Substitutions in an antibody Fv directed at a DUF1508 domain-containing protein

The target was a DUF1508 domain-containing protein from unclassified Candidatus Gracilibacteria.

Target sequence: MYKFRVSLSESKYYYFVLFSETGKVVLNSALYRTLQAVRKAMVSVKYNSSDDLKFEKIESNEKYFFTLKAGNDQIIGTSENYDSLKEVEEAIEGFKTNVGNSEVEENFSDKGWFCK

Starting Fv, with heavy (H:) and light (L:) chains each numbered sequentially: VH: EVQLQQSGPELVQPGASVKISCKTSGYSLTSDYMHWVKQSHGKSLEWIGGIDADDGDTSYKQSFKDKATLTVDKSSSTAYMELNSLTSEDSAVYYCATDTWEYWGQGTLVTVSA VL: DILLTQSPAILSVSPGERVSFSCRASQSVQAFLHWFQQRINGSPRLLIEYASSLASGIPSRFSGSGSGTDFTLTINSVESEDIADYYCQQDYDDVYTFGSGTKLEIK

Predicted structure:
């Protein structure tokens, strides 16, 4: 089962990391200002992953990776680097097959609603 | 546990202003954003706007931009909504709610007398 | 603004029956649709987030389905404590809107 892990950075931005069933990183999210925004981003990942046009495969300096876009063309997240375009394509197919059946873990705490 | 405690009922005259408070308390996993919602008697809920308590940035539904002013006081963990130029159409219950809609205040009844 | 139309306005059922609430959006909201319960004199209570995810502390007899423009909230075995108004709410754009509501009555 794939798993999202939501975290809050020291700069007060929310982000998620999507992990495969073996614990490998599949997708690193963009940065989001609010908890609502990062939760919507995870929903958007699931919603857009069925559309091949939302994936962009990128080659740079013998590194291969992909990005996933929302319906508004903003990047939701970026994959890890792979050694070949074939590995990127395989990672995308594994992503599309498994992301619909994923869990969410929120790994952060808050100092009350309005921190003092 | 997050709790949102709103100020008590208000009975006011037309043309006046009212300032409703929403005091937060408790340890929870939540964001620094607060929504405000209006519910007229026997009617549905209507989003007024929201405020990011960290930087004070606000957003409003267009119909409420000249009616409502949202502020926060971080030192007291309290969000405020001021409603101006009150008419009978402003008589409603007003709620504060957290960013993800999980926690709501108990509501504040505002009654604008004839 | 995105209009949410709920039907019917009133549902009247016996305890233990299965009941479904309908919410239709005037345009696609993808999966960004929430359901709330509001008991008399109470605050709204989040039941279902993002069309189908059960909110924390909500009994498993509640479920949600749908995407795009058509959404359904279901209670698979109604209990007397479920007497309330039910609202859908879209979270797709920056101007949040709520449906007109469906009142659940128990015969």
């Amino acid at each position: 089962m794939y798993k999202f892990r939501v975290s809050l950075s020291e700069s007060k931005y929310y982000y998620f990391v999507l992990f495969s069933e073996t614990g490998k990183v599949v997708l690193n999210s963009a940065l989001y200002r609010t908890l609502q925004a990062v939760r919507k981003a995870m929903v958007s990942v699931k919603y857009n992953s069925s559309d091949d046009l939302k994936f962009e495969k990128i080659e740079s300096n013998e590194k291969y990776f992909f990005t996933l876009k929302a319906g508004n063309d903003q990047i939701i997240g970026t994959s890890e680097n792979y050694d070949s375009l074939k590995e990127v394509e395989e990672a995308i197919e594994g992503f599309k097959t498994n992301v619909g059946n994923s869990e969410v873990e929120e790994n952060f705490s808050d100092k009350g609603w309005f921190c003092k | 546990e997050v709790q949102l405690q709103q100020s008590g009922p208000e009975l006011v005259q037309p043309g006046a202003s009212v300032k409703i408070s929403c005091k937060t308390s408790g340890y929870s996993l939540t964001s620094d954003y607060m929504h405000w919602v209006k519910q007229s008697h026997g009617k549905s809920l209507e989003w007024i706007g929201g405020i990011d308590a960290d930087d004070g940035d606000t957003s409003y539904k267009q119909s409420f931009k000249d009616k409502a002013t949202l502020t926060v006081d971080k030192s007291s963990s309290t969000a405020y909504m001021e409603l101006n130029s009150l008419t009978s159409e402003d008589s409603a219950v007003y709620y504060c709610a957290t960013d993800t809609w999980e926690y709501w205040g108990q509501g504040t009844l505002v009654t604008v007398s004839a | 603004d995105i209009l949410l139309t709920q039907s019917p306005a009133i549902l009247s059922v016996s305890p233990g029956e299965r009941v479904s609430f309908s919410c239709r959006a005037s345009q696609s909201v993808q999966a960004f649709l929430h359901w709330f319960q509001q008991r008399i004199n109470g605050s709204p209570r989040l039941l279902i987030e993002y069309a189908s995810s059960l909110a924390s502390g909500i009994p498993s007899r509640f479920s949600g389905s749908g995407s795009g423009t058509d959404f359904t909230l279901t209670i698979n075995s109604v209990e007397s404590e479920d007497i309330a108004d039910y609202y859908c709410q879209q979270d797709y754009d920056d101007v949040y809107t709520f449906g007109s509501g469906t009142k659940l009555e128990i015969k």

All structures and outcomes described here were predicted by a model, and none was measured.

With H:Met34Leu in place, the binder was predicted to match the starting design. The methionine, in CDR-H1, had rested against the target's Trp113 and Phe114, whereas the shorter, branched leucine made no lasting contact. That hydrophobic contact therefore seemed to contribute little, and methionine was retained.

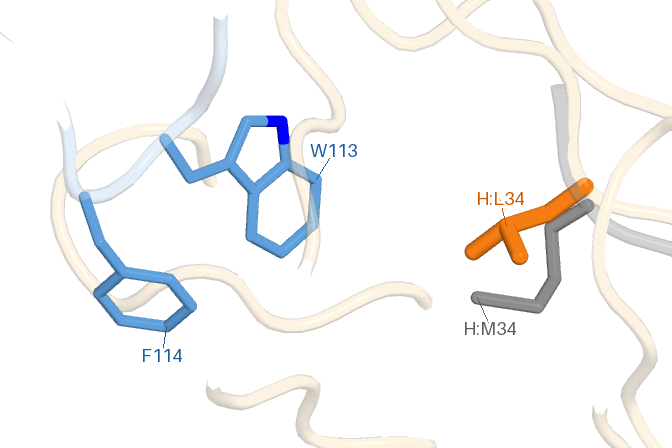
H:Met34Leu near target Trp113 and Phe114, with the old side chain in gray, the new one in orange and target residues in blue. Only one of the repeated predictions is pictured each time, with dashes for its possible hydrogen bonds; the text counts only contacts that most of the models share.

The H:Thr30Ser variant, set against the starting design, was an equivalent binder in the model. This CDR-H1 threonine only grazed the target's Tyr14, Leu35 and Asp110, and serine, a methyl group smaller, grazed Asp110 alone. Neighbouring H:Leu29 and H:Ser31 also lost packing at no evident cost. Threonine stayed.

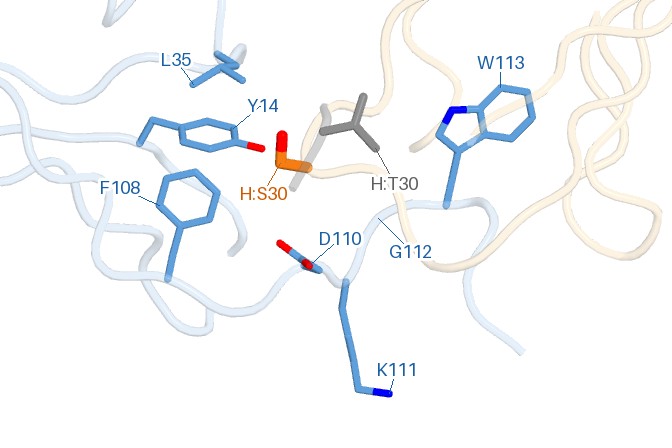
H:Thr30Ser, with target residues including Tyr14, Leu35 and Asp110.

The H:Leu29Lys form was predicted to grip the target more tightly. Leucine had offered only a nonpolar contact with the target's Phe108. Lysine lay along Glu106, Phe108 and Asp110, hydrogen-bonded to the Phe108 backbone and formed a salt bridge with Asp110. A long chain ending in a positive charge probably suited this mixture of aromatic and acidic surface. Although some polar contacts elsewhere were lost, the variant became the best design so far.

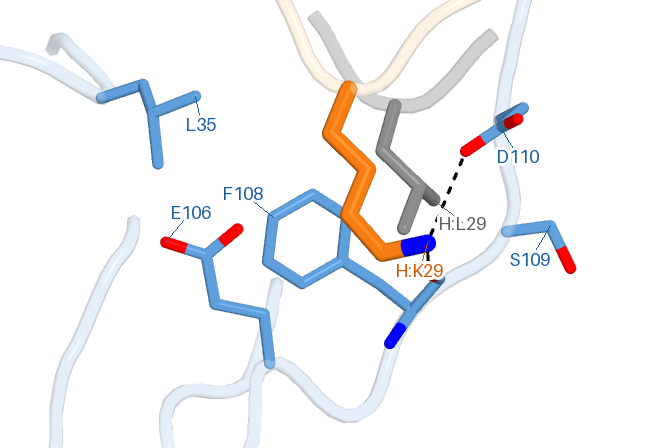
H:Leu29Lys, with target residues including Glu106, Phe108 and Asp110.

With L:Phe32Ile added, the binder was predicted to outperform the best design so far by a wide margin. The CDR-L1 phenylalanine had covered Lys40, Val43 and Ser44 on the target's helix, while isoleucine touched only Lys40. Elsewhere, H:Asp54 regained a salt bridge with the target's Lys12. The smaller side chain may have let the Fv settle more comfortably, but the contacts did not clearly explain so large a gain. The substitution was carried forward.

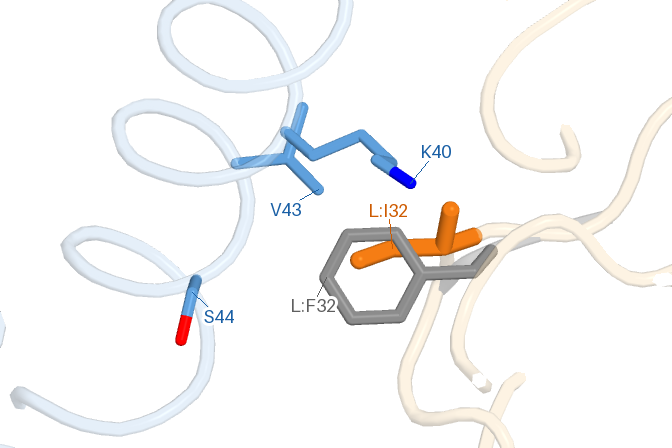
L:Phe32Ile beside target Lys40, Val43 and Ser44.

The L:Ala31Val variant, set against the best design so far, was computed to bind about equally well. Alanine in CDR-L1 had only brushed the target's Val43 and Tyr47, and the larger valine reached the Tyr47 side chain properly. The added contact brought no apparent benefit, so alanine was kept.

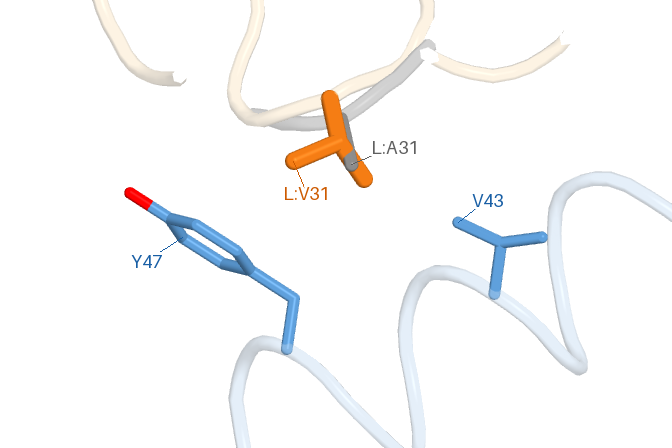
L:Ala31Val beside target Val43 and Tyr47.

The H:Gly26Asp + H:Asp54Glu form was predicted to grip the target far less tightly and was discarded. In CDR-H2, H:Asp54 had formed salt bridges with the target's Lys12 and Arg33, but the longer glutamate merely leaned on Arg33. In CDR-H1, glycine had skimmed the target's Lys111 to Trp113, and aspartate made no stable contact. The backbone hydrogen bond between H:Ser28 and target Lys111 also disappeared. Either a misplaced charge or the loss of glycine's flexibility could have been responsible.

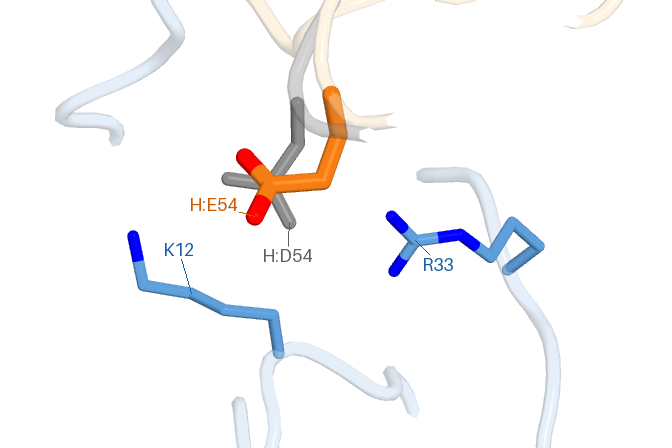
H:Asp54Glu beside target Lys12 and Arg33.

With H:Lys29Ser + L:Asp91Ser in place, the binder underperformed the best design so far in the model. H:Ser29 gave up the lysine's packing and salt bridge, leaving a hydrogen bond from its backbone to the target's Asp110. In CDR-L3, L:Ser91 preserved the hydrogen bonds to target Gln36 and Lys40 but lost the packing and salt bridge with Lys40. Removing these charge pairs plausibly caused the decline, though their shares could not be separated. Neither substitution was kept.

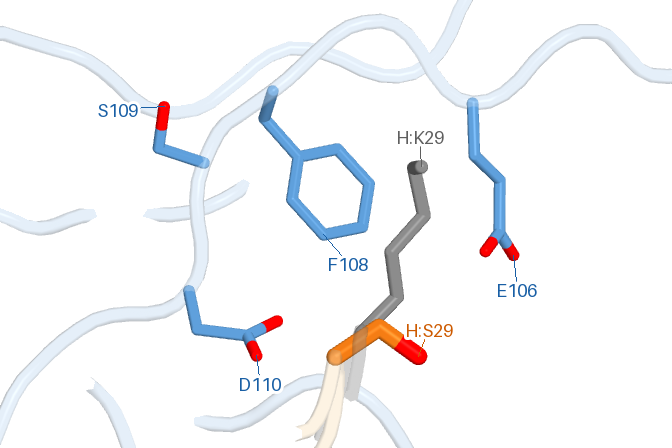
H:Lys29Ser, with target residues including Glu106, Phe108 and Asp110.

The H:Thr100Leu + L:Tyr50Asp variant was predicted to be a much weaker binder than the best design so far and was set aside. Leucine in CDR-H3 maintained the threonine's contacts with target Leu35 and Gln36 and extended to Arg39. The CDR-L2 tyrosine had hydrogen-bonded to Gln36 and lain across Arg39, Lys40 and Val43, whereas aspartate paired with Arg39 and otherwise touched only Val43. A salt bridge may have been a poor exchange for broad aromatic coverage, although the bulkier leucine could also have interfered.

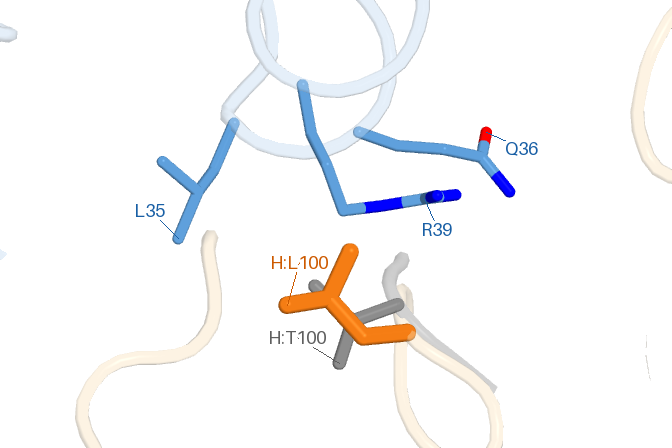
H:Thr100Leu beside target Leu35, Gln36 and Arg39.

The H:Asp99Glu form was expected to grip the target less tightly. This CDR-H3 aspartate had hydrogen-bonded to the backbone of the target's Leu35 and Gln36, at the start of a helix, where exposed amide groups typically welcome a carboxylate. Glutamate kept the Gln36 bond and gained one to Thr34, but lost the bond to Leu35, and several CDR-H1 contacts went too. Since the charge was unchanged, the extra length was the likely problem. Aspartate remained.

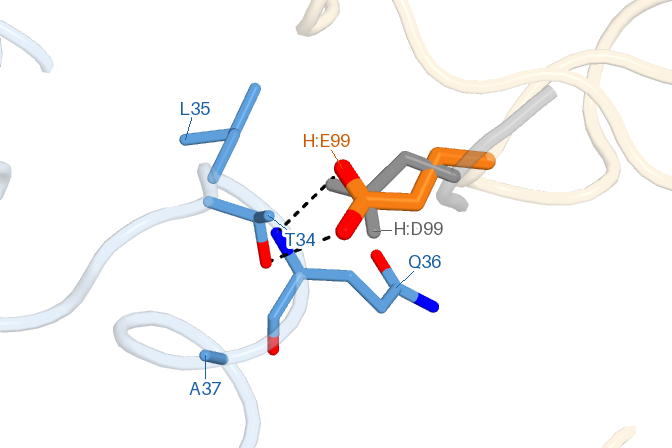
H:Asp99Glu beside target Thr34, Leu35, Gln36 and Ala37.

With H:Asp32Gln in place, the binder was predicted to fall short of the best design so far. The CDR-H1 aspartate had formed a salt bridge with the target's Lys111, and the neutral glutamine bonded to the Arg33 backbone instead. H:Ser28 lost its backbone bond to Lys111, and H:Lys29 lost its Phe108 hydrogen bond and exchanged Asp110 for Glu106 as its charge partner. The aspartate, which was retained, seemed to help hold the two loops in register.

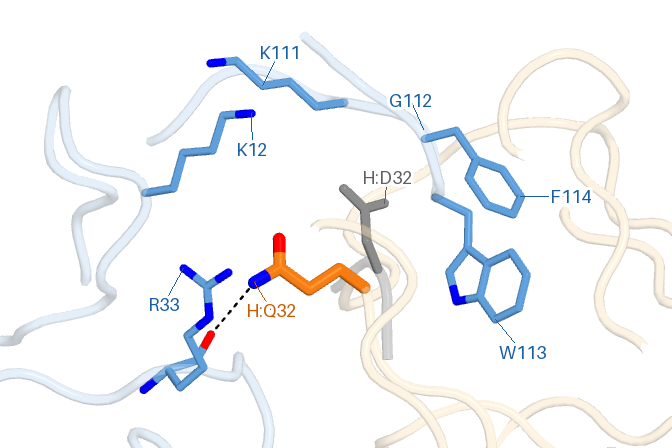
H:Asp32Gln, with target residues including Arg33 and Lys111.

The H:Asp32Phe + H:Asp99Leu variant, set against the best design so far, was a far weaker binder in the model. H:Phe32 lost the salt bridge to target Lys111 and found no stable partner. H:Leu99 still touched Gln36, but its nonpolar side chain could not hydrogen-bond to the helix backbone. The Fv also shifted on the target. The result was consistent with a need for aspartate at these sites, without showing which mattered more, and the pair was dropped.

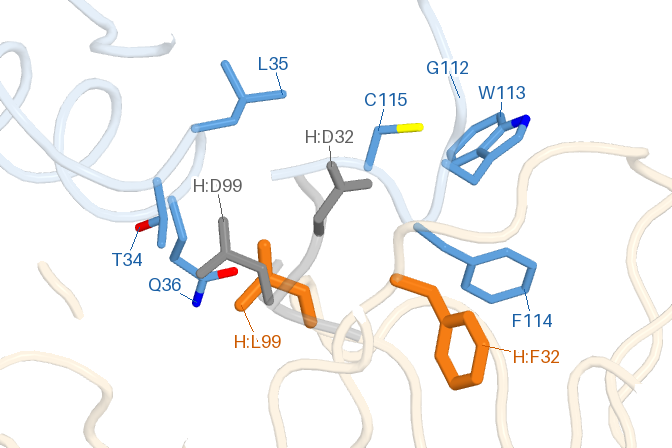
H:Asp32Phe + H:Asp99Leu, with target residues including Leu35, Gln36, Trp113 and Phe114.

The L:Tyr50Trp + L:Tyr92Asp form was predicted to grip the target more tightly and became the best design so far. Tryptophan gave up the tyrosine's hydrogen bond to target Gln36 but spread across Gln36, Arg39, Lys40 and Val43. In CDR-L3, L:Tyr92 had only grazed the target's Gly71 and Asn72, and aspartate made no persistent contact. L:Gln30 and L:Ser67 gained packing against target Ser44 and Tyr47, respectively. The larger ring offered a plausible explanation, but neither substitution was tested alone.

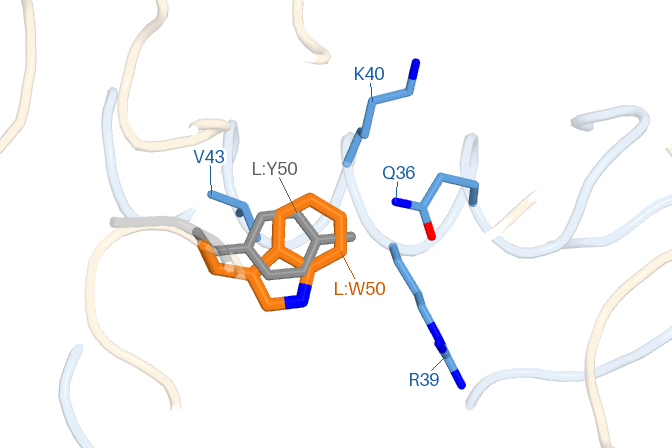
L:Tyr50Trp beside target Gln36, Arg39, Lys40 and Val43.

With H:Asp99Lys in place, the binder was predicted to underperform the best design so far by a large margin. Aspartate had been hydrogen-bonding to the target's Thr34 and to the backbone of Leu35 and Gln36, whereas lysine only rested against Gln36. Its positive amine could not accept those bonds and was probably ill suited to the partially positive end of a helix. Aspartate was again retained.

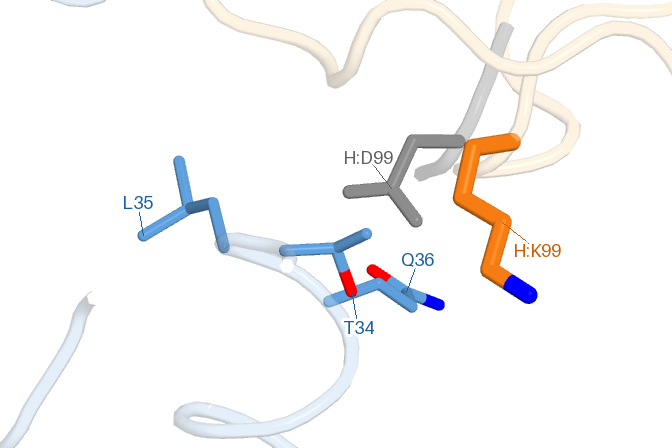
H:Asp99Lys beside target Thr34, Leu35 and Gln36.

The L:Gln30Asp + L:His34Gln variant was computed to be a much weaker binder than the best design so far and was not adopted. Both sites lay in CDR-L1. L:Gln30 had hydrogen-bonded to the target's Ser44 and Asn48 while lying against Tyr47, and the shorter aspartate lost Ser44. L:His34 had lightly touched target Gln36, which its replacement no longer held, and L:Asp91 lost its hydrogen bond to that residue. Shorter reach at one site or disturbed support at the other could have explained the decline.

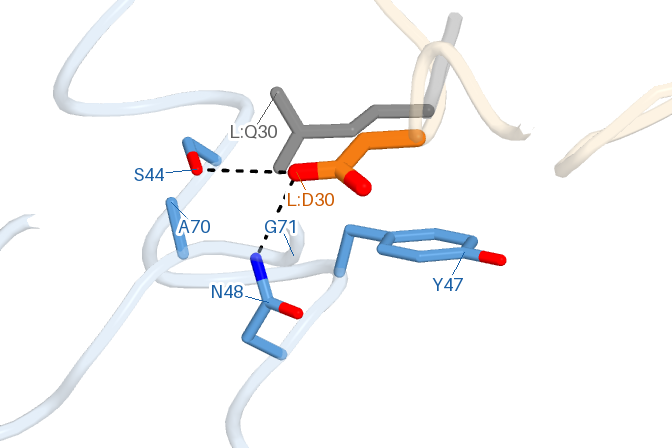
L:Gln30Asp, with target residues including Ser44, Tyr47 and Asn48.

The H:Trp101Gln + L:Ala31Glu form was predicted to grip the target about as tightly as the best design so far. In CDR-H3, tryptophan and glutamine alike made only a glancing contact with target Gln36. L:Glu31 reached the target's Tyr47, as valine had, again without a net gain. Both positions appeared tolerant, although opposing effects could have cancelled. Neither substitution was kept.

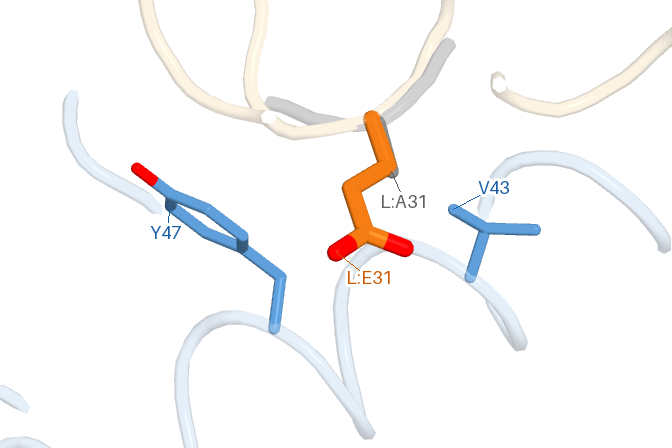
L:Ala31Glu beside target Val43 and Tyr47.

The best design overall carried H:Leu29Lys + L:Phe32Ile + L:Tyr50Trp + L:Tyr92Asp. It was predicted to bind far better than the starting Fv, with a confidently modelled interface.

Final sequence: VH: EVQLQQSGPELVQPGASVKISCKTSGYSKTSDYMHWVKQSHGKSLEWIGGIDADDGDTSYKQSFKDKATLTVDKSSSTAYMELNSLTSEDSAVYYCATDTWEYWGQGTLVTVSA VL: DILLTQSPAILSVSPGERVSFSCRASQSVQAILHWFQQRINGSPRLLIEWASSLASGIPSRFSGSGSGTDFTLTINSVESEDIADYYCQQDDDDVYTFGSGTKLEIK

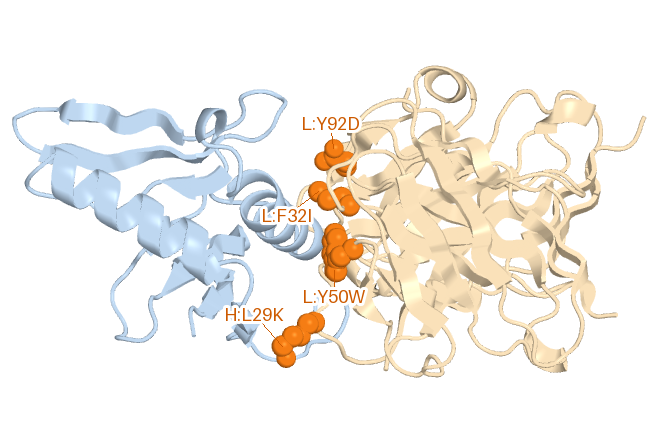
The final complex, with the target in pale blue, the binder in pale orange and side chains differing from the start as orange spheres.

Taken together, the predictions favored a binder that held both the target's helical face and its loop from Phe108 to Phe114. At the start of the helix they favored a short carboxylate, H:Asp99, since longer, nonpolar and positive replacements all fared worse, the nonpolar one as part of a pair. Along the helix they favored a compact hydrophobic residue at L:32 and, on the evidence of paired substitutions, a broad aromatic ring at L:50, aspartate at L:91 facing Lys40, and glutamine at L:30 reaching Ser44 and Asn48.

Against the loop, the predictions favored lysine at H:29 for Phe108 and Asp110, and aspartate at H:32 for Lys111. Aspartates at H:52, H:54 and H:55 complemented the target's Arg33 and Lys12 in the final model, although only H:54 was varied, and never alone. The changes tried at H:30, H:34, H:101 and L:31 made little difference. The predictions argued against lengthening or neutralising the well-placed aspartates, against the bulky phenylalanine at L:32, and against assuming that an extra contact or salt bridge would by itself improve binding.